Substitutions in an antibody Fv against a PE domain-containing protein

The target is a PE domain-containing protein from Acidobacteriaceae: MSREINITVGSDTAATQLRQDFDELIARVNGDMMFQSIQADDPVSVEAAVTNAERSIDAHLREFTENGALQSLAGEIKQQFRESIEAQAKAAAQYAR

The starting Fv, with its heavy (H:) and light (L:) chains each numbered sequentially, is: VH: EVKLVESGGGLVKPGGSLKLSCAASGFSISISIMSWVRQTADKRLEWVASINAFGMTLYSGSVKGRFTISRDIARNILYLQMSSLRSEDTAMYYCARVDVETKGFGHWGQGTLVTVSS VL: DVVVTQTPLSLPVSLGDQASISCRSSEVLVDSDGNTRLEWYLQKPGQSPKLLIYKVSNRFPGVPDRFSGSGSGTDFTLKISRVEAEDLGVYYCFDVRGNTFKFGGGTKLEIK

In silico complex, binder last:
């Protein structure tokens, strides 16, 4: 879905947990967004999708409060979702014509 | 007229890989929610994966980490890349378009058969 | 984790009979908008599945009014008031509530 974020931590256990929590966060956000009515060729709809993704990220990050590394990635995760949503919408509008 | 045509099924050994295609016509997959659903020999149906207009993906637990749903929006083709195949992945694989109002599978292809056997 | 169970597995009938198929979910799942998105599909021999009922009780366009759905919570029913030959096949319920995407095991409607 979004651009892959490189994860580097100081131990195998910490790296494994961060990867698992990151993957779970992404799956939960994707689940929230999967079936919304979205018009990819409508800029208002695209910005609403970005806003909804950001809200979903914030909501689900509360489920990982003990993972400080994941919490510190919140801004980067939101930026990757925005960039991916905008890029996919631009591509979709070109081919939907 | 909406039309979905699956291809790429065949016989493959356990541990192998296979890529399925679904050629769509009568609508653009770039603005659609598309899914793969499979049916085993005992006639059970299982949702496999979905992809939406923004490229967000969701997978069933049975295939997560082994299968990848993707699309080529320029050619209007949906894909399912299958890896680390197991005998329980043997099924008829259907491509389906999700109906926005019902969130159900409103259009289905005819399926392509995948057999995972030694 | 959600389990969707259909009964019976096979339902032999005579043409003109009423048929009733049960679907049970292991959890009560309601979407954030308060809707229960429980669906019914029919797969006729040699065909792909087709949507019959959505949101528990709404018939998909073109579905005859002899098909009706009902239920709430964890228990749902599909009824066919007068079975016709074109109704034969396998019926599936499908739980699409929230992040649940589970089919029931199917019910084969067949001539006795």
């Amino acid at each position: 879905m979004s651009r892959e974020i490189n994860i580097t931590v100081g131990s195998d256990t910490a790296a494994t947990q961060l990867r698992q929590d990151f993957d779970e966060l992404i799956a939960r956000v994707n689940g929230d967004m999967m079936f919304q009515s979205i018009q990819a060729d409508d800029p208002v709809s695209v910005e609403a999708a970005v806003t909804n993704a950001e809200r979903s990220i914030d909501a689900h990050l509360r489920e990982f409060t003990e993972n400080g590394a994941l919490q510190s990635l919140a801004g980067e995760i939101k930026q990757q979702f925005r960039e991916s949503i905008e890029a996919q919408a631009k591509a979709a509008a070109q081919y939907a014509r | 007229e909406v039309k979905l045509v699956e291809s790429g099924g065949g016989l493959v050994k356990p541990g192998g890989s296979l890529k399925l295609s679904c050629a769509a016509s009568g609508f653009s997959i770039s603005i659609s929610i598309m899914s793969w659903v499979r049916q085993t020999a005992d006639k059970r149906l299982e949702w496999v994966a979905s992809i939406n207009a923004f490229g967000m993906t969701l997978y069933s637990g049975s295939v997560k980490g082994r299968f990848t749903i993707s699309r080529d929006i320029a050619r209007n083709i949906l894909y399912l890349q299958m890896s680390s195949l197991r005998s329980e992945d043997t099924a008829m694989y259907y491509c389906a378009r999700v109906d926005v109002e019902t969130k159900g599978f409103g259009h289905w292809g005819q399926g392509t058969l995948v057999t995972v056997s030694s | 984790d959600v389990v969707v169970t259909q009964t019976p597995l096979s339902l032999p009938v005579s043409l003109g009979d009423q048929a009733s198929i049960s679907c049970r979910s292991s959890e009560v799942l309601v979407d954030s908008d308060g809707n229960t998105r429980l669906e019914w599909y029919l797969q006729k021999p040699g065909q792909s599945p087709k949507l019959l009922i959505y949101k528990v009780s709404n018939r998909f366009p073109g579905v005859p009014d002899r098909f009706s759905g009902s239920g709430s919570g964890t228990d749902f029913t599909l009824k066919i008031s007068r079975v016709e030959a074109e109704d034969l096949g396998v019926y599936y319920c499908f739980d699409v509530r929230g992040n649940t995407f589970k089919f029931g095991g199917g019910t084969k409607l067949e001539i006795k």

All structures and effects here are computed rather than measured, and each effect reflects how a predicted interface is rated.

The substitution H:S50G is expected to hurt. In CDR-H2, H:Ser50 rests against target Met34, which glycine hardly reaches. Nearby, target Phe35 exchanges H:Lys103 for L:Arg37 as a partner. Removing the side chain probably leaves the methionine less well supported.

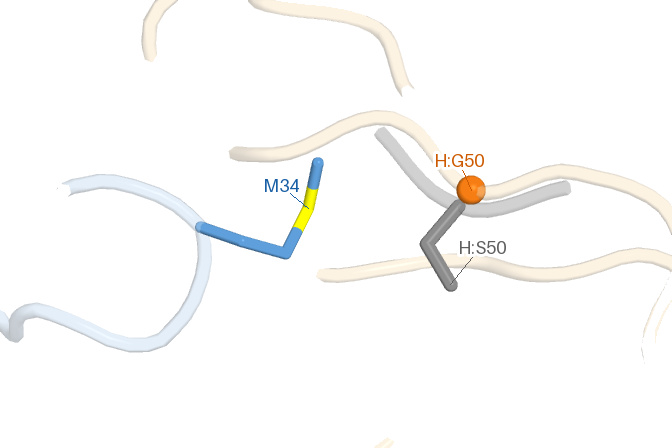
H:S50G beside target Met34, with the old side chain in gray, the new one in orange and the target in blue. Dashes in these pictures mark polar contacts in a single prediction; some don't hold up in repeat predictions, and the text doesn't count them.

H:S30G/H:M56F is also expected to hurt relative to the starting design. In CDR-H1, glycine gives up the hydrogen bond from H:Ser30 to the backbone of target Ala92, along with most of that contact. H:Phe56 in CDR-H2 keeps the methionine's contacts with target Asn30, Met33, Phe81 and Ile85 but loses Met1. Either substitution could be responsible.

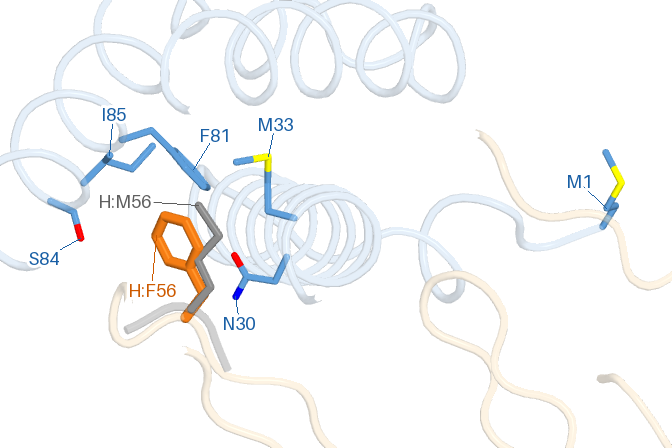
H:M56F among target Met1, Asn30, Met33, Phe81, Ser84 and Ile85.

On its own, H:N52E is expected to hurt greatly. H:Asn52 in CDR-H2 hydrogen-bonds to the backbone of target Met33 and lies against Met34, whereas the mutant cannot be placed reliably on the target. A longer, charged side chain that cannot donate a hydrogen bond probably fits this backbone poorly.

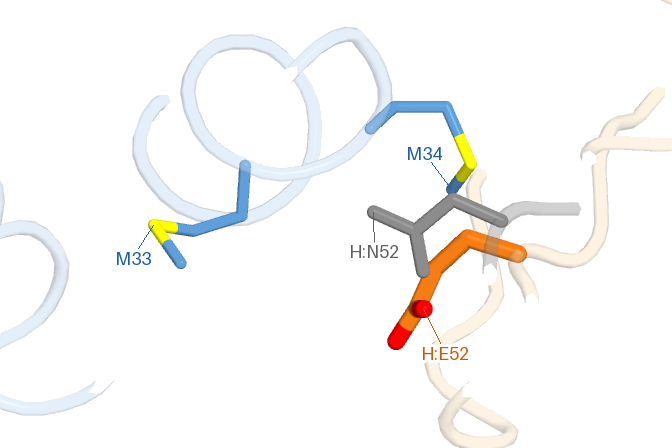
H:N52E with target Met33 and Met34.

The mutant H:F54H/H:M56A is expected to hurt severely, and its position on the target is likewise uncertain. Beforehand, H:Phe54 in CDR-H2 contacts target Ile38, Ala49 and Ile85, while H:Met56 covers a patch including Met33 and Phe81. A more polar ring and a much shorter side chain plausibly leave this hydrophobic surface poorly covered, although their effects are not separated.

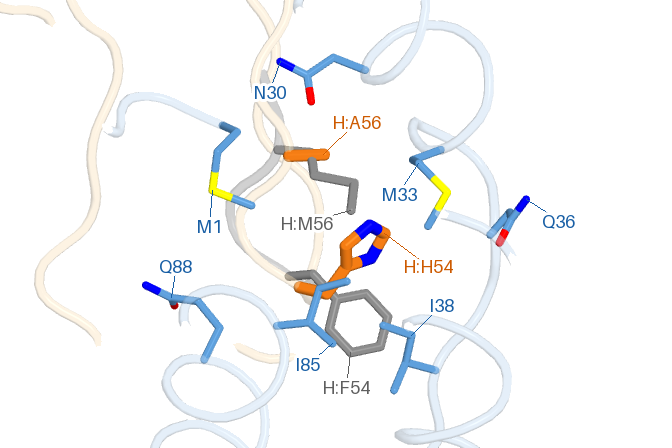
H:F54H/H:M56A with target residues including Met33, Ile38 and Ile85.

Together, H:S30D/H:T57Y/H:V98I are expected to hurt. H:Asp30 still touches target Ala92 but lacks the hydrogen bond, and framework H:Ile73 loses target Ala91. H:Tyr57 in CDR-H2 retains the backbone hydrogen bond to target Asn30, and H:Ile98 in CDR-H3 stays on Phe35. Since H:Leu58 and L:Val96 gain packing, the contacts offer no clear cause.

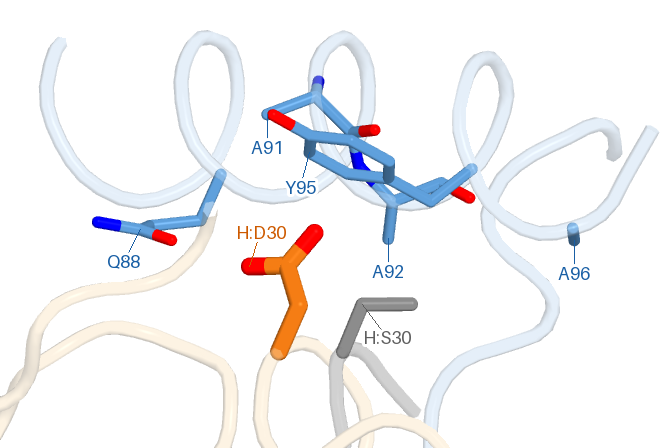
H:S30D near target Gln88, Ala91, Ala92, Tyr95 and Ala96.

Little change is expected from H:S30T/H:L58Q, so the starting design remains the running best. H:Thr30 trades the hydrogen bond for broader packing against target Ala92, Tyr95 and Ala96. In CDR-H2, H:Leu58 touches target Gly31, whereas glutamine bonds to the Ala27 backbone and meets Asn30 and Met34. The substitutions may each be neutral or may offset one another.

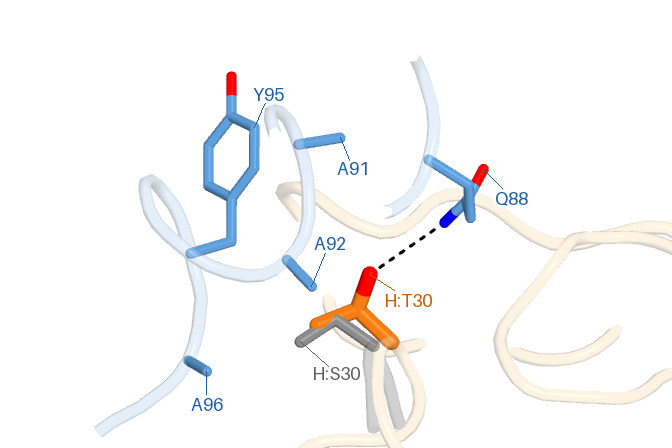
H:S30T alongside target Gln88, Ala91, Ala92, Tyr95 and Ala96.

H:S30A is expected to help, and it becomes the running best. Alanine stays against target Ala92 without the serine's hydrogen bond, so that bond is dispensable. A small nonpolar side chain may suit this spot because it packs without burying a hydroxyl group.

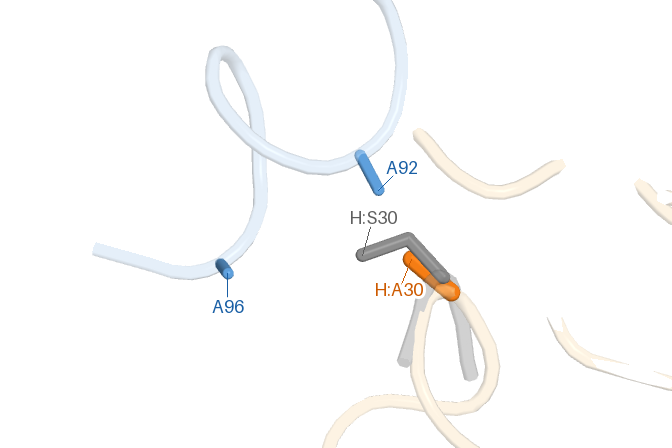
H:S30A with target Ala92 and Ala96.

On this new background, H:I31M/H:F54W is expected to hurt substantially. H:Ile31 in CDR-H1 only grazes target Ala92 and Ala96, and methionine finds no stable partner. H:Trp54 keeps target Ile38, bonds to the Gln36 backbone and reaches Gln88, but loses Ala49 and Ile85. The Fv shifts, gaining light-chain contacts while H:Ala30 leaves target Ala92 and H:Met56 leaves Phe81 and Ile85. The larger ring may be too bulky, though it is not tested alone.

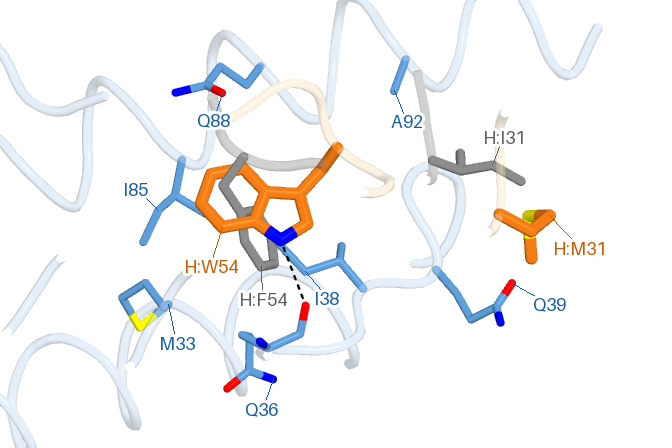
H:I31M/H:F54W with target residues including Gln36, Ile38, Ile85, Gln88 and Ala92.

H:K103W is expected to make little difference and is not kept. Lysine and tryptophan at this CDR-H3 position both lie against target Phe35, suggesting that either an aliphatic stem or a ring can supply the contact.

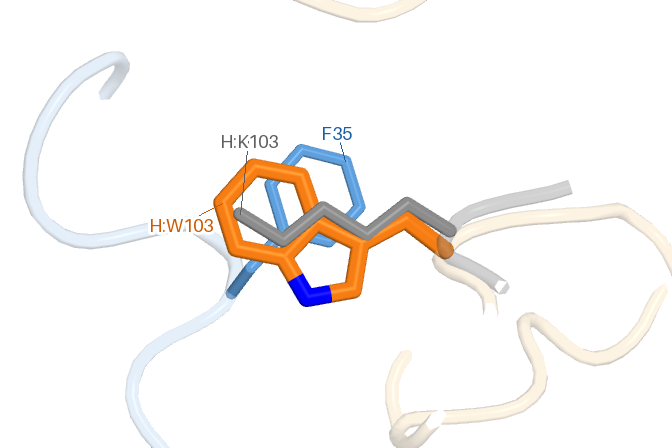
H:K103W next to target Phe35.

The combination H:A30T/H:A53F/L:G98R is expected to hurt. H:Thr30 keeps target Ala92. In CDR-H2, H:Ala53 only brushes target Ile38 and Gln88, while phenylalanine packs against Ile38, Ala40 and Ala92. In CDR-L3, L:Arg98 replaces a faint contact with target Gly31 by a salt bridge to Asp32. H:Ile73 loses target Ala91, but the changes are mostly gains and do not explain the result.

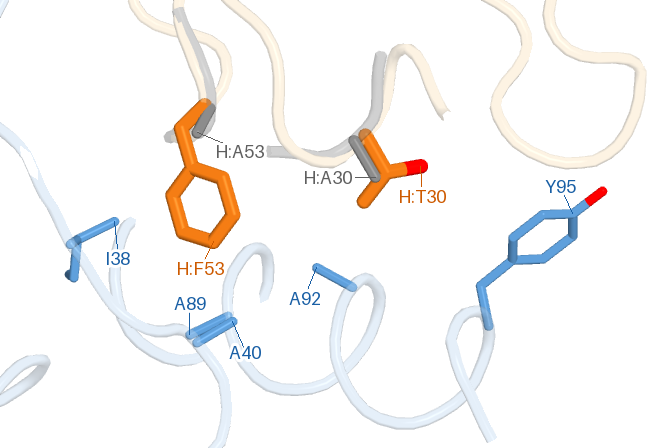
H:A30T/H:A53F among target Ile38, Ala40, Ala89, Ala92 and Tyr95.

H:K103R/L:F101W is expected to help, and both substitutions join H:S30A in the running best. Arginine preserves the lysine's contact with target Phe35. In CDR-L3, L:Trp101 keeps target Phe35 and extends to Met34. Fuller coverage of this hydrophobic pair by the indole is a plausible reason, although the arginine may also contribute.

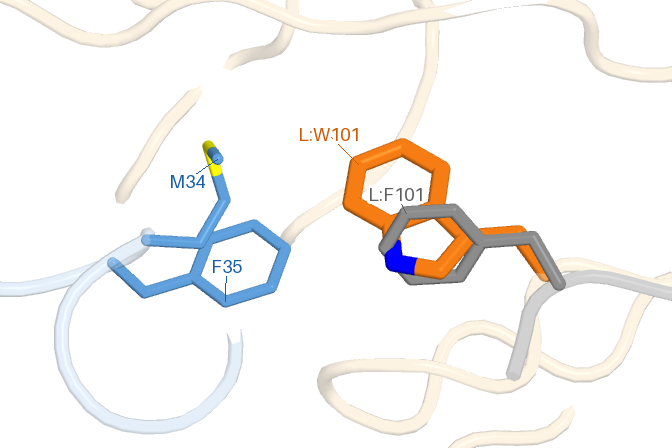
L:F101W beside target Met34 and Phe35.

Against that design, H:I33T/H:M56I/H:R103S is expected to hurt greatly. In CDR-H1, H:Ile33 packs against target Met34 and Phe35, whereas threonine offers only a hydrogen bond to the Met34 backbone, and H:Asn52 loses its own bond there. H:Ile56 gains target Met34 but gives up Phe81 and Ile85, while H:Ser103 still touches Phe35. Target Asp32 gains a hydrogen bond from L:Ser32 but lies near the like-charged L:Asp31. Lost hydrophobic packing and repulsion may both matter.

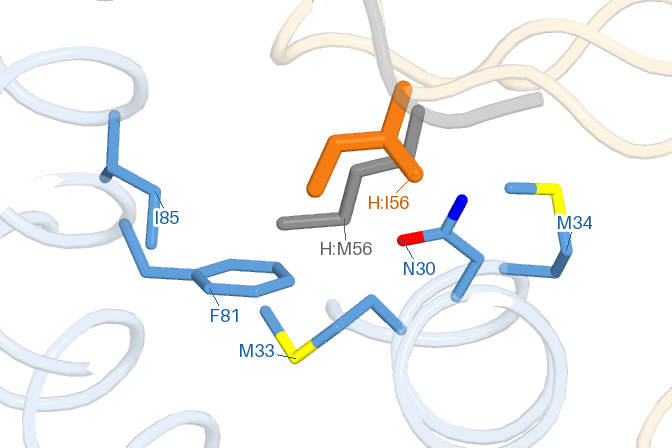
H:M56I with target Asn30, Met33, Met34, Phe81 and Ile85.

The mutant H:I33V/H:A53Q/H:M56F is expected to help and is carried forward whole. H:Val33 preserves the packing against target Met34 and Phe35. H:Gln53 bonds to the target Gln36 backbone and packs against Gln88, which alanine scarcely reaches. H:Phe56 holds target Asn30, Met33 and Phe81, exchanging Ile85 for Ser84. Target Gln88 loses its bond to H:Arg71 but gains one to the H:Ala30 backbone and meets H:Phe54, which leaves target Ala49. H:Val100 also reaches target Phe35. The glutamine's contacts may contribute, but no substitution is isolated, and H:M56F also appears in an earlier unfavorable pair.

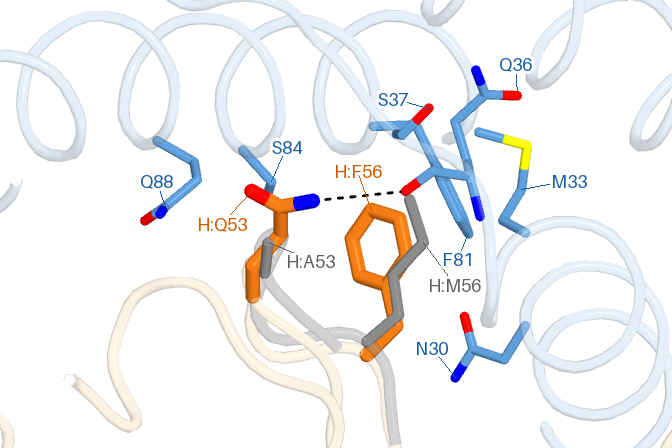
H:A53Q/H:M56F with target residues including Met33, Gln36, Phe81, Ser84 and Gln88.

H:S28N/H:T57V is expected to be about neutral, leaving the running best unchanged. H:Ser28 has no lasting target contact, and asparagine only skims target Tyr95. The bond from H:Thr57 to target Asn30 uses the binder's backbone, which probably explains why valine is tolerated.

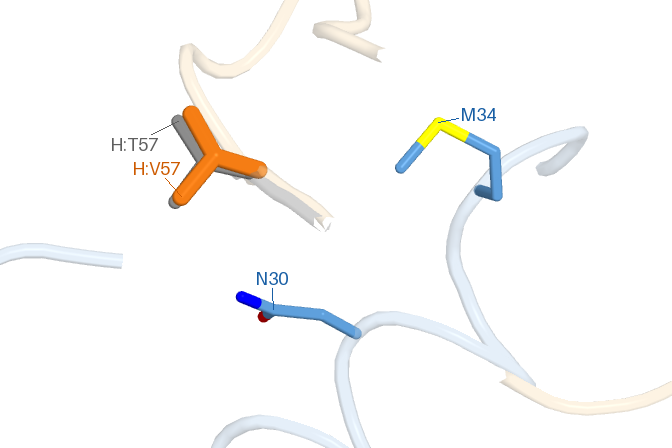
H:T57V near target Asn30 and Met34.

Introducing H:F56V/H:T57Q/L:S32V is expected to hurt severely. H:Val56 retains target Asn30 and Met33 but falls short of Phe81 and Ser84, while H:Gln57 keeps the backbone bond to Asn30. In CDR-L1, valine replaces the hydrogen bond from L:Ser32 to target Asp32 with simple packing. H:Ala30 and H:Gln53 also lose their hydrogen bonds, although H:Arg71 regains its own. Both the lost ring and the disrupted polar contacts are plausible causes.

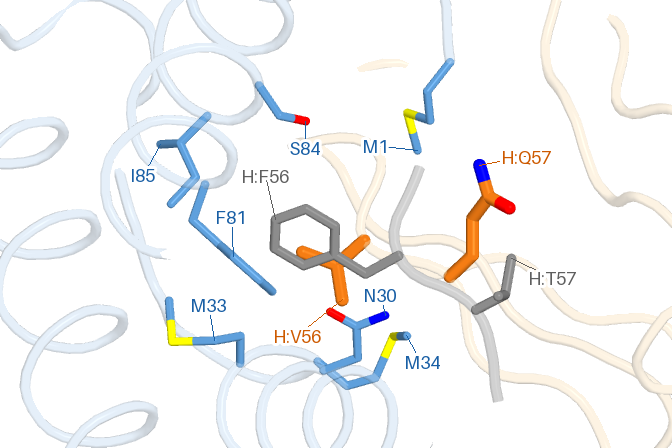
H:F56V/H:T57Q with target residues including Asn30, Met33, Phe81 and Ser84.

H:N52D/H:T57I is expected to hurt greatly as well. H:Asp52 still touches target Met34 but loses the asparagine's hydrogen bonds to the Met33 and Met34 backbone. H:Ile57 keeps its bond to target Asn30. Elsewhere, H:Val33 loses target Phe35, and H:Ala30 and H:Gln53 lose their hold on Gln88. Together with H:N52E, this suggests that a carboxylate cannot replace the amide donor, although an effect of the isoleucine is not excluded.

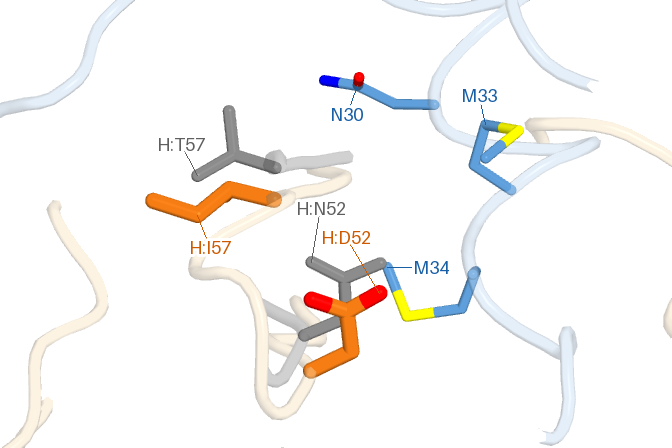
H:N52D/H:T57I beside target Asn30, Met33 and Met34.

No appreciable effect is expected from H:I51V, which is not adopted. Both residues at this CDR-H2 position make only marginal contact with target Met34, and the loss of packing between H:Val100 and target Phe35 appears to cost little.

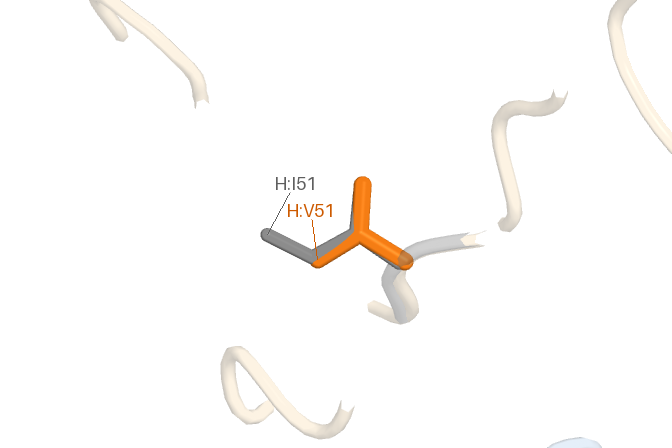
H:I51V, with no target residue close enough to be drawn.

The best design overall carries H:S30A/H:I33V/H:A53Q/H:M56F/H:K103R/L:F101W. It is predicted to be far better than the start, with a confidently modelled interface, and its sequence is: VH: EVKLVESGGGLVKPGGSLKLSCAASGFSIAISVMSWVRQTADKRLEWVASINQFGFTLYSGSVKGRFTISRDIARNILYLQMSSLRSEDTAMYYCARVDVETRGFGHWGQGTLVTVSS VL: DVVVTQTPLSLPVSLGDQASISCRSSEVLVDSDGNTRLEWYLQKPGQSPKLLIYKVSNRFPGVPDRFSGSGSGTDFTLKISRVEAEDLGVYYCFDVRGNTWKFGGGTKLEIK

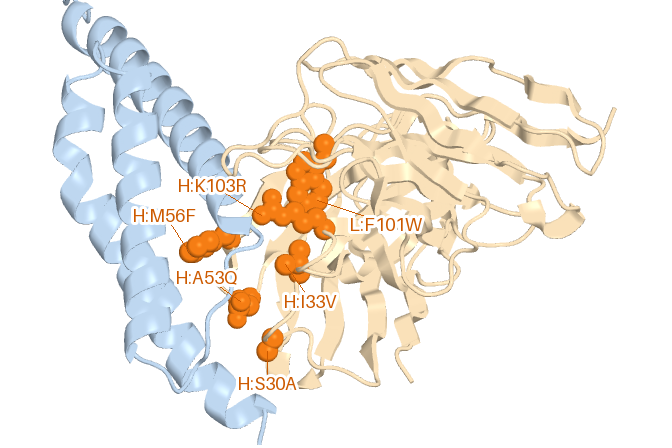
The final complex, with the target in pale blue, the binder in pale orange and the side chains that differ from the start as orange spheres.

For this target, the predictions favor a hydrophobic enclosure for Met34 and Phe35, where a helix gives way to a loop. H:Val33 and L:Trp101 contact both, and H:Val98, H:Arg103 and L:Val96 surround the phenylalanine. They also favor phenylalanine at H:54, against target Ile38 and Ile85, and a long or aromatic nonpolar residue at H:56 that spans target Met33 and Phe81. The best-supported polar requirement is the neutral amide of H:Asn52, bonded to the target backbone. Alanine is preferred to serine at H:30, while the support for H:Gln53 at target Gln36 and Gln88, and for L:Ser32 at target Asp32, comes only from combined substitutions. H:28, H:51, H:57 and H:103 tolerate some variation.

The predictions argue against acidic residues at H:52 and glycine at H:50. With less certainty, since other substitutions accompany them, they also disfavor short or beta-branched residues at H:56, histidine or tryptophan at H:54, and threonine at H:33. Added hydrogen bonds or salt bridges do not reliably help, and the favored designs keep both the hydrophobic coverage and the anchoring of H:Asn52 on the target backbone.